# Minibinder design against an Akkermansia TlpA family reductase

The target was a TlpA family protein disulfide reductase from Akkermansia sp.

Target sequence: MGKPLSEWSSMPSGPLAEEMKGQTYMLEDGKLKKKDGKLNAKYFILYFSASWCGPCCRNAPHSVESYNKVVKENPDVEVIMCNLDQNLEAAQKWAAANNMPWPVLLRKDLTEMAKKVAPRGIPTMVLMDKDGKALQSSQNMEQLVKAAGSSRPSR

Starting binder: QNLHSHFSLKQFFLIAQAIDEIAPENPEQAKIENKALEAIHSGKVDKKELEVFKSALKTVENSPEKSYRKDLRIIILKEAIKLAEQ

This is the structural model for those sequences.
């Protein structure tokens, strides 16, 4: 009974979202708690990053701004951080320090599709369709959201 | 910048999994090995960790198991030691 109606009507859009269902954490009151993102999104941006990575730390605040600007209210796109930190405690500390707004996959919970598309280096964002096909990589979230908008229409 | 080591992110995941498998029985060893893994991928190491890495390496080398996963754990500790000795 305790689920809101929007969560009950939310169906995973395809295999990528099915793998992630029940696996992500979101920041709530300074702690990472199990919570799904927009599982019915048409596109997913897998954002590979880690708190021990200097360039990742410089990139993260800009990505938070971009998310709030062009992803948060966009029903067609969701960002999932593929966090490479050792454990929940490290990921939580970093998420809280940056007020990270996106669902997080912990390193131990990375799905097979996420591992298959893992980039050579971090930070890197990989734009995915709902079926798990990698479309484009960038360090610029807004560029990827724009690319999703110009891709083939949703079916 | 990023991952300048010999290891791809796919190799990172394989090594991380190997470390995670020993963590229930030896959490302190796993913690040290995770620091080594992070050091070789970031290119940054606390030089105070040098002797800790060497001790952890001896622990892995003295383990009776024979496996590819053991070999990976040895490799990352040796690379972290090299980085710390620079």
């Amino acid at each position: 009974m305790g689920k809101p109606l929007s969560e009950w009507s939310s169906m995973p859009s395809g295999p990528l979202a099915e793998e992630m269902k029940g696996q992500t954490y979101m920041l709530e009151d300074g702690k990472l708690k199990k919570k799904d993102g927009k599982l019915n999104a048409k596109y997913f941006i897998l954002y590979f990053s880690a708190s021990w990575c200097g360039p990742c730390c410089r990139n993260a605040p800009h990505s938070v701004e971009s998310y709030n600007k062009v992803v948060k209210e966009n029903p067609d796109v969701e960002v999932i951080m593929c966090n490479l930190d050792q454990n929940l405690e490290a990921a939580q500390k970093w998420a809280a320090a940056n007020n990270m707004p996106w669902p997080v996959l912990l390193r131990k919970d990375l799905t097979e599709m996420a591992k298959k598309v893992a980039p050579r280096g971090i930070p890197t964002m990989v734009l995915m369709d709902k079926d798990g096909k990698a479309l484009q990589s960038s360090q610029n979230m807004e560029q990827l959201v724009k690319a999703a908008g110009s891709s083939r229409p949703s079916r | 910048q990023n991952l300048h080591s010999h290891f791809s992110l796919k190799q990172f995941f394989l090594i991380a999994q190997a470390i995670d498998e020993i963590a229930p029985e030896n959490p302190e060893q796993a913690k040290i090995e995770n620091k080594a893994l992070e050091a070789i991928h970031s290119g940054k190491v606390d030089k105070k960790e040098l002797e800790v890495f060497k001790s952890a390496l001896k622990t892995v080398e003295n383990s009776p198991e024979k496996s590819y996963r053991k070999d990976l754990r040895i490799i990352i500790l040796k690379e972290a030691i090299k980085l710390a000795e620079q």

All structures and effects on binding described here were computed, not measured.

## The contacts around target W52 and P119

The first step, L9Y, replaced a leucine in binder helix 1 that packed against the target's L84, A118, P119 and I122. It was predicted to be deleterious, and the starting design remained the reference. The tyrosine kept P119 and I122 and reached R120 and G121, but lost L84 and A118. Its ring was probably too large for the hydrophobic recess that held leucine.

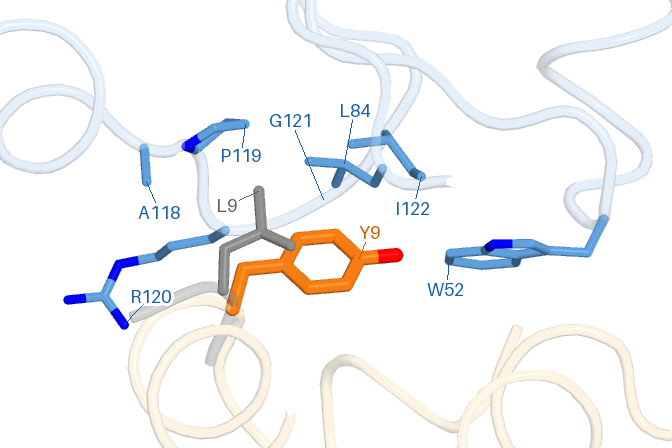
Binder substitution L9Y near target L84, A118 and P119 to I122, with the old side chain gray, the new one orange and target residues blue. Each close-up shows one of several predicted models, with close polar atoms joined by dashes; some don't hold up in repeat predictions, and the text doesn't count them.

Next, L3F changed a binder loop residue with no steady target contact, while E38V changed a helix 2 glutamate lying against target W52. The pair was predicted to be deleterious and was dropped. F3 found no lasting partner, V38 still touched W52, and binder N34 stopped packing on target Q86. Valine's poor helix propensity may have contributed, though its effect was not isolated.

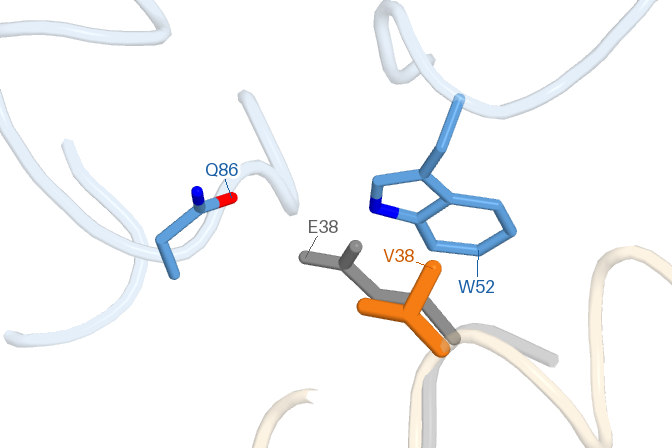
Binder substitution E38V with target W52 and Q86.

H41Y altered another helix 2 residue that rested on target W52. This step was predicted to be beneficial and became the reference. Tyrosine kept the contact, and its larger ring plausibly covered the tryptophan better.

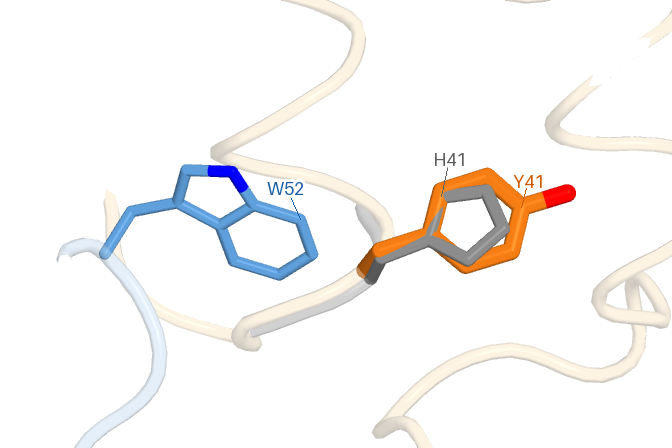
Binder substitution H41Y beside target W52.

F13Y and E38L were then combined. In helix 1, F13 had packed against the target's L84, L110, K115 and A118, while E38 touched W52. The prediction was strongly deleterious, and neither was retained. L38 stayed on W52, but Y13 lost K115. A hydroxyl may have been costly in this mostly nonpolar patch, although the loss of the glutamate could also have mattered.

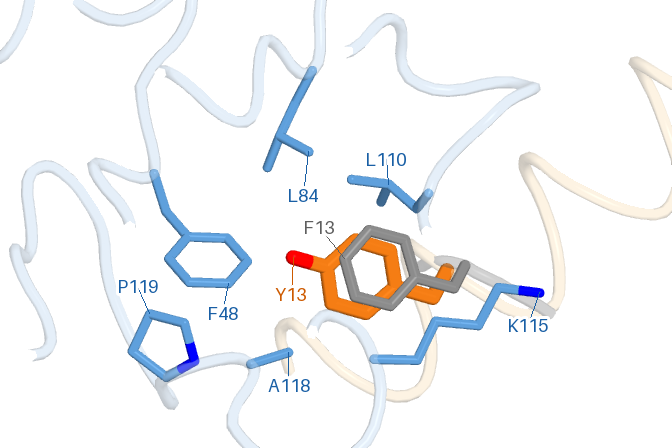
Binder substitution F13Y among target L84, L110, K115 and A118.

## Target R107 and the neighboring hydrophobic patch

One step paired D20N with N34L. Binder D20, in helix 1, formed a salt bridge with target R107, and N34, in helix 2, hydrogen-bonded to R107 and Q86. Together the substitutions were predicted to be highly deleterious and were discarded. The binder could no longer be placed reliably, probably because the arginine had lost both a countercharge and a hydrogen-bond acceptor.

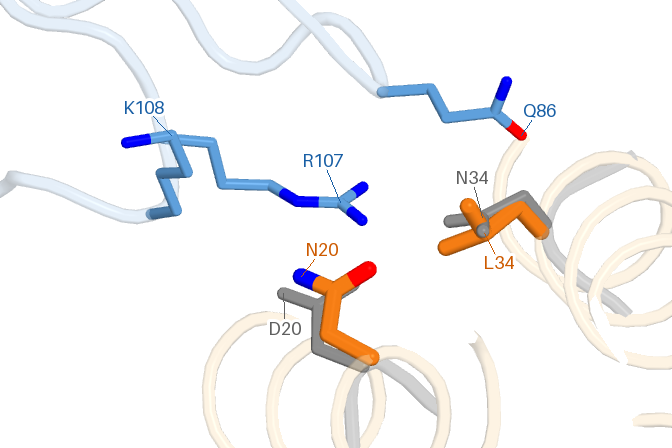
Binder substitutions D20N and N34L, laid onto the earlier pose, near target Q86, R107 and K108.

L37F enlarged a helix 2 residue that only grazed target R107. It was predicted to be strongly deleterious, so leucine stayed. Phenylalanine made the same marginal contact, leaving the result unexplained at the interface. The ring may have disturbed the binder's own packing.

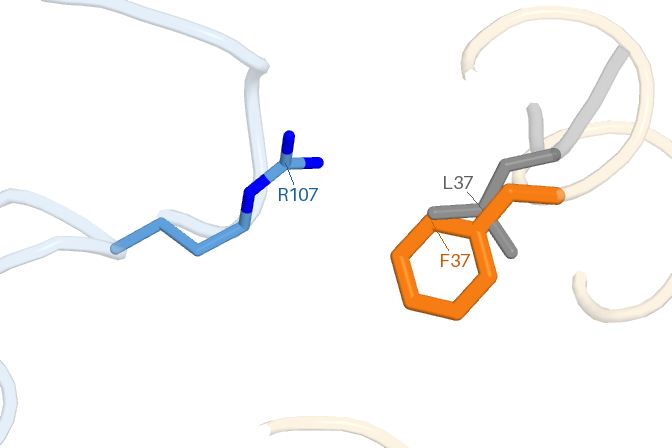
Binder substitution L37F near target R107.

L9G and N34A came next, at the leucine that sat on target L84, A118 and P119 and the asparagine that bonded to Q86 and R107. A large deleterious effect was predicted, and the reference stood. No dependable binding position emerged. Lost hydrophobic packing, lost hydrogen bonds and a helix loosened by glycine were all plausible causes.

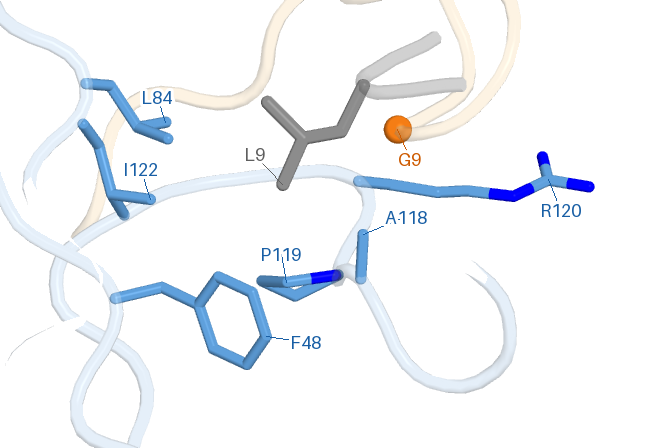
Binder substitution L9G with target L84, A118, P119 and I122.

The following step combined F13V, on the target patch of L84, L110, K115 and A118, with K31R, at a helix 2 lysine that brushed target Q86. It was predicted to be deleterious and was not kept. R31 remained peripheral, while V13 held L110 and K115 but not L84 or A118. Binder L9 gained target I122 as L3 lost it, and binder F12 left R107. Valine was probably too short to span the patch.

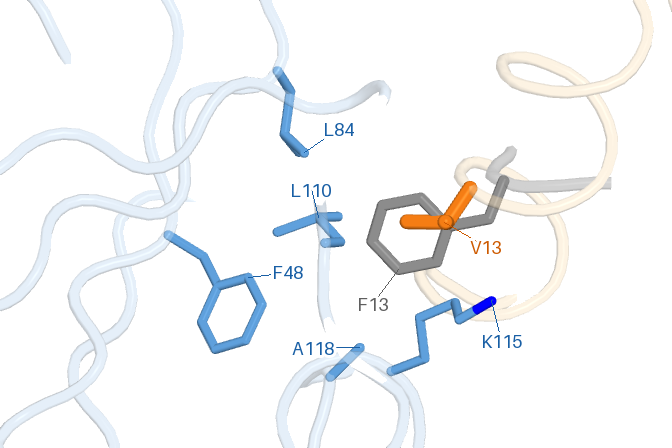
Binder substitution F13V with target L84, L110, K115 and A118.

## The binder's N-terminal loop and the interface rim

L3F was then tested alone, in a reference where L3 packed against target W52 and I122. Its effect was predicted to be neutral, and leucine was retained. Phenylalanine kept those partners and added G121, suggesting that this edge had room for either hydrophobic side chain.

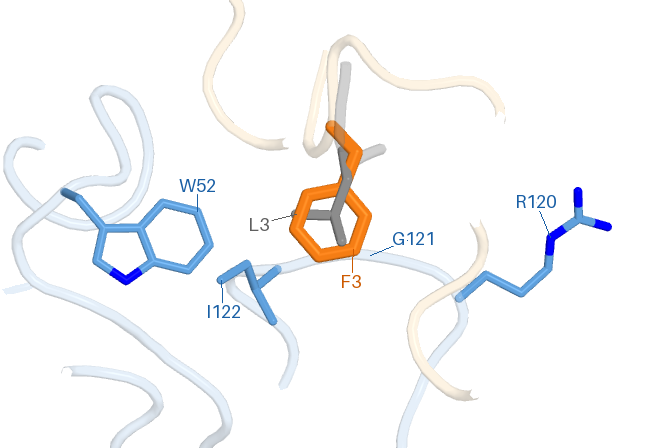
Binder substitution L3F near target W52, G121 and I122.

L37A shortened the helix 2 leucine at the fringe of target R107. This was predicted to be deleterious and was set aside. A37 had no steady target contact, and the interface shifted. Binder L9 reached target F48, and Y41 packed on I122 and hydrogen-bonded to the R120 backbone, but binder L3 lost I122 and F12 lost R107. Since larger and smaller residues both fared worse, L37 may have set the spacing of the binder's helices.

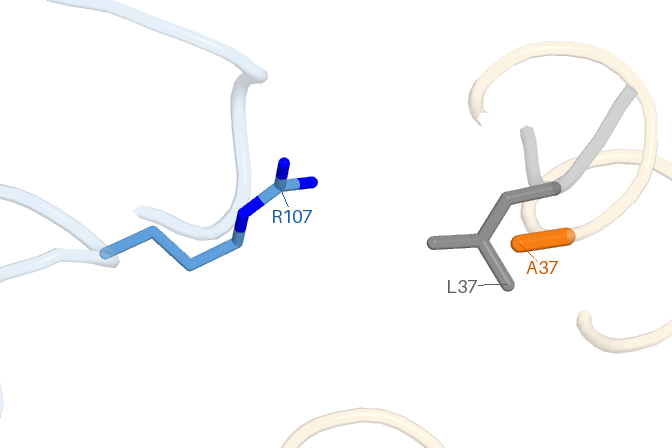
Binder substitution L37A near target R107.

A16K changed a helix 1 alanine that lay against target R107. The substitution was predicted to be severely deleterious, and alanine stayed. The model gave no trustworthy arrangement of the complex. A long, positive side chain would be expected to crowd and repel the arginine.

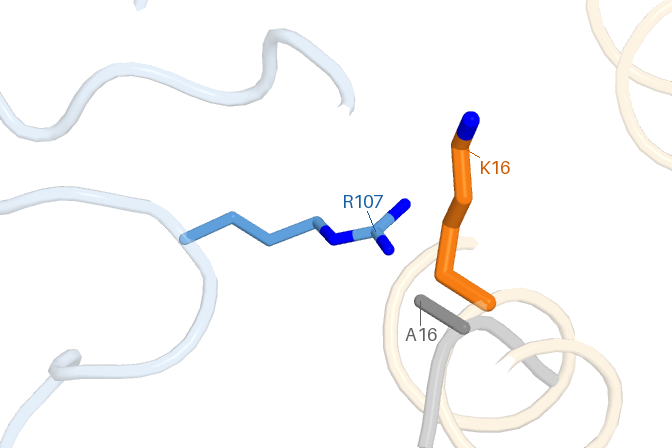
Binder substitution A16K beside target R107.

F7L, in the N-terminal loop, was paired with A39G, in helix 2. Neither original residue touched the target steadily. The step was predicted to be beneficial, and both substitutions entered the reference. L7 and G39 made no steady contacts either, but the binder's N-terminus engaged: the Q1 backbone hydrogen-bonded to target Q139, and N2 packed on I122 and bonded to T124. Binder F12 lost R107. The gain was probably indirect, through repositioning of the loop, and could not be assigned to either substitution.

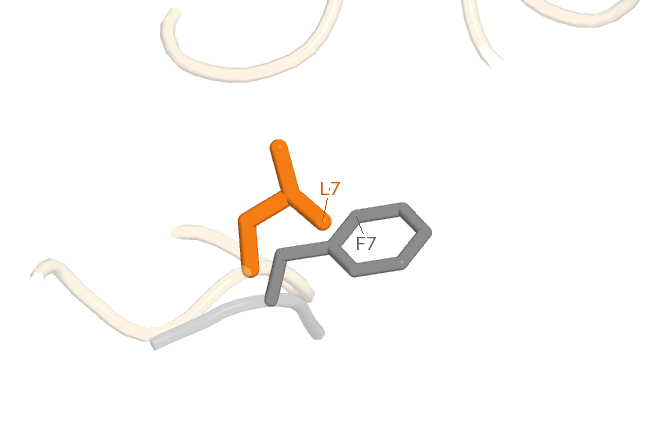
Binder substitution F7L, with no target residue close enough to be drawn.

## Helix faces and the loop at target I122

F13L and A16S changed the binder residues on the target's L84/L110 patch and on R107, respectively. The combination was predicted to be neutral and was not adopted. L13 retained only L110, S16 still packed on R107, and binder N2 lost its packing on I122. Serine was apparently small enough to fit, but the contacts did not explain why the reduced packing cost so little.

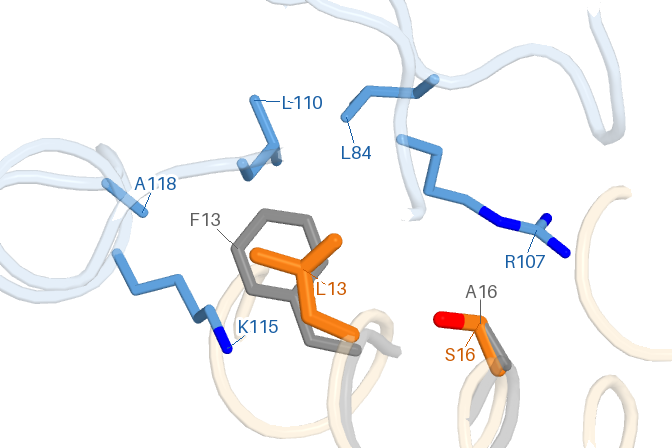
Binder substitutions F13L and A16S with target L84, R107, L110, K115 and A118.

Another step joined K10R, at a helix 1 lysine that skimmed target K115, with E38K, at the glutamate on W52. The predicted effect was strongly deleterious, and the reference was unchanged. The binder's placement became uncertain. Charge reversal at position 38 was the more drastic change and may have been unwelcome near a target face carrying several basic residues, but it was not tested alone.

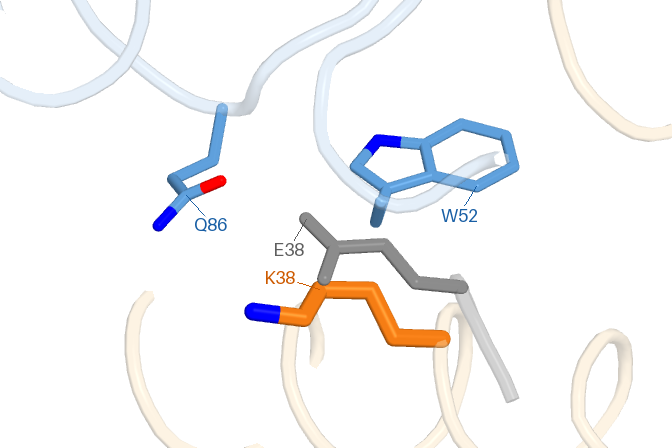
Binder substitution E38K near target W52 and Q86.

L9D and N34Q altered the leucine on target L84, A118 and P119 and the asparagine that met Q86 and R107. These were predicted to be highly deleterious and were rejected. No convincing complex was modelled. Burying a carboxylate among nonpolar groups was a likely penalty, and the longer glutamine may also have misplaced the amide.

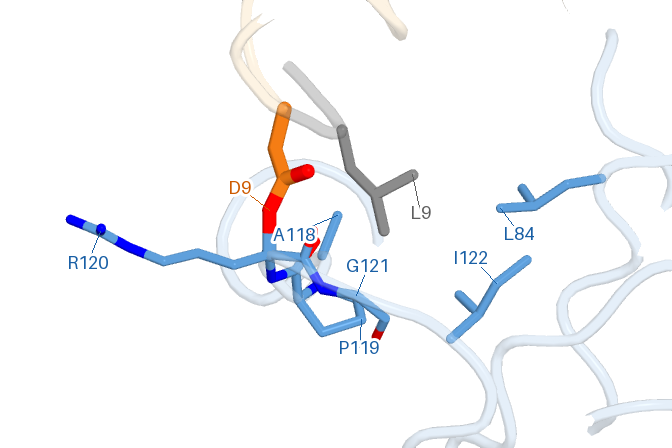
Binder substitution L9D with target L84, A118, P119 and I122.

F13V was paired with A16S, again at the residues facing the target's L84/L110 patch and R107. The result was predicted to be strongly deleterious and was not carried forward. S16 stayed on R107, while V13 made only glancing contact with L110 and K115. Binder L9 gained target F48, and N2 lost its bond to T124. Because F13L with the same serine had been neutral, the difference pointed to valine, probably through its shorter reach and poorer fit in a helix.

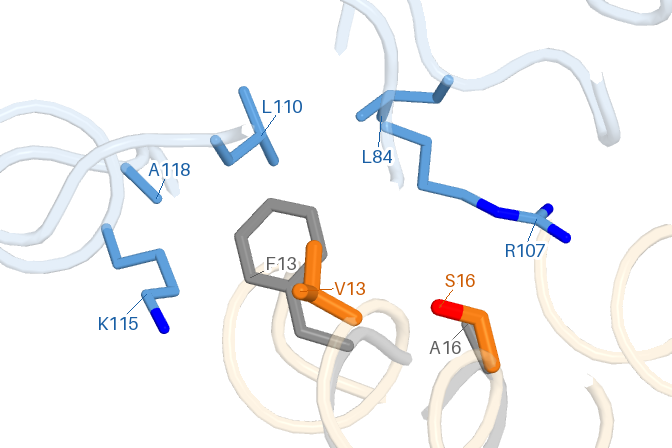
Binder substitutions F13V and A16S with target L84, R107, L110, K115 and A118.

L3K was combined with E38K. Binder L3 by then packed on target C53, P55 and I122 and shared a backbone hydrogen bond with I122, while E38 lay on W52. A large deleterious effect was predicted, and both were discarded. K38 still touched W52, but K3 had no steady contact, and binder Q1 and N2 lost their contacts with target Q139, I122 and T124. The loop probably needed a hydrophobic anchor, though E38K may have shared in the loss.

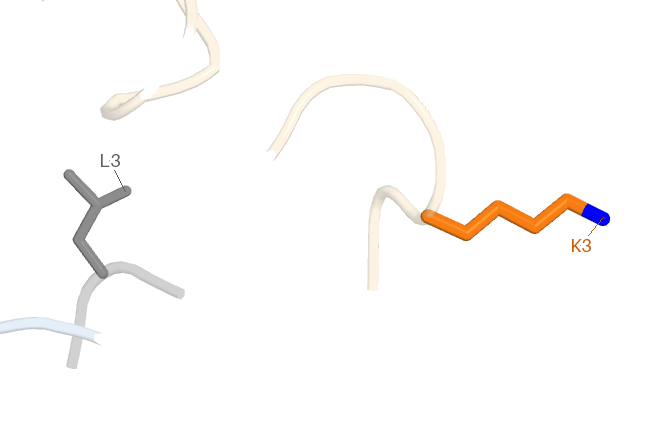
Binder substitution L3K, with the old binder laid onto the new pose and no target residue close enough to be drawn.

## The final design and the target's preferences

The best design carried F7L, A39G and H41Y. It was predicted to bind far better than the starting binder, with a confidently modelled interface.

Final binder: QNLHSHLSLKQFFLIAQAIDEIAPENPEQAKIENKALEGIYSGKVDKKELEVFKSALKTVENSPEKSYRKDLRIIILKEAIKLAEQ

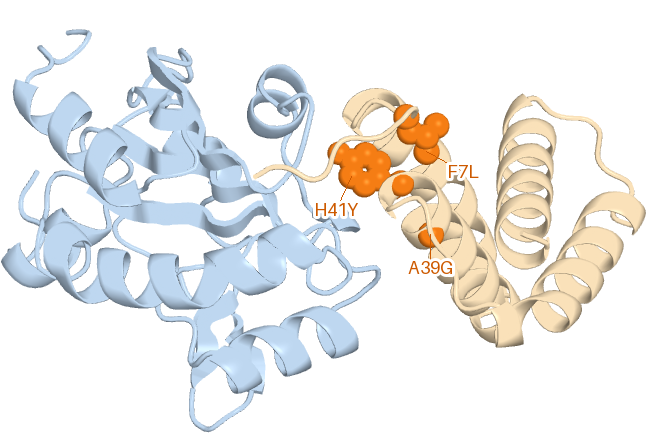
The final complex, with the target pale blue, the binder pale orange and side chains that differ from the start shown as orange spheres.

The predictions favored a hydrophobic center on binder helix 1, with leucine at position 9 against target L84, A118 and P119. Position 13 suited phenylalanine against L84, L110, K115 and A118, and leucine was tolerated there alongside A16S. Around target R107, they favored a small residue at binder position 16, the D20 salt bridge and the N34 hydrogen bond, although D20 and N34 were only changed in pairs of substitutions.

Target W52 was covered by binder F12, E38 and Y41. Tyrosine was preferred to histidine at position 41, and in the final model it also packed on target I122 and bonded to the R120 backbone. A hydrophobic residue at binder position 3 appeared to hold the N-terminus against target C53, P55 and I122, with Q1 and N2 hydrogen-bonding nearby.

The predictions argued against tyrosine at binder position 9, valine at 13, lysine at 16, and phenylalanine or alanine at 37. On the less certain evidence of paired substitutions, they also disfavored glycine or aspartate at 9, tyrosine at 13, lysine at 3, and replacing the glutamate at 38.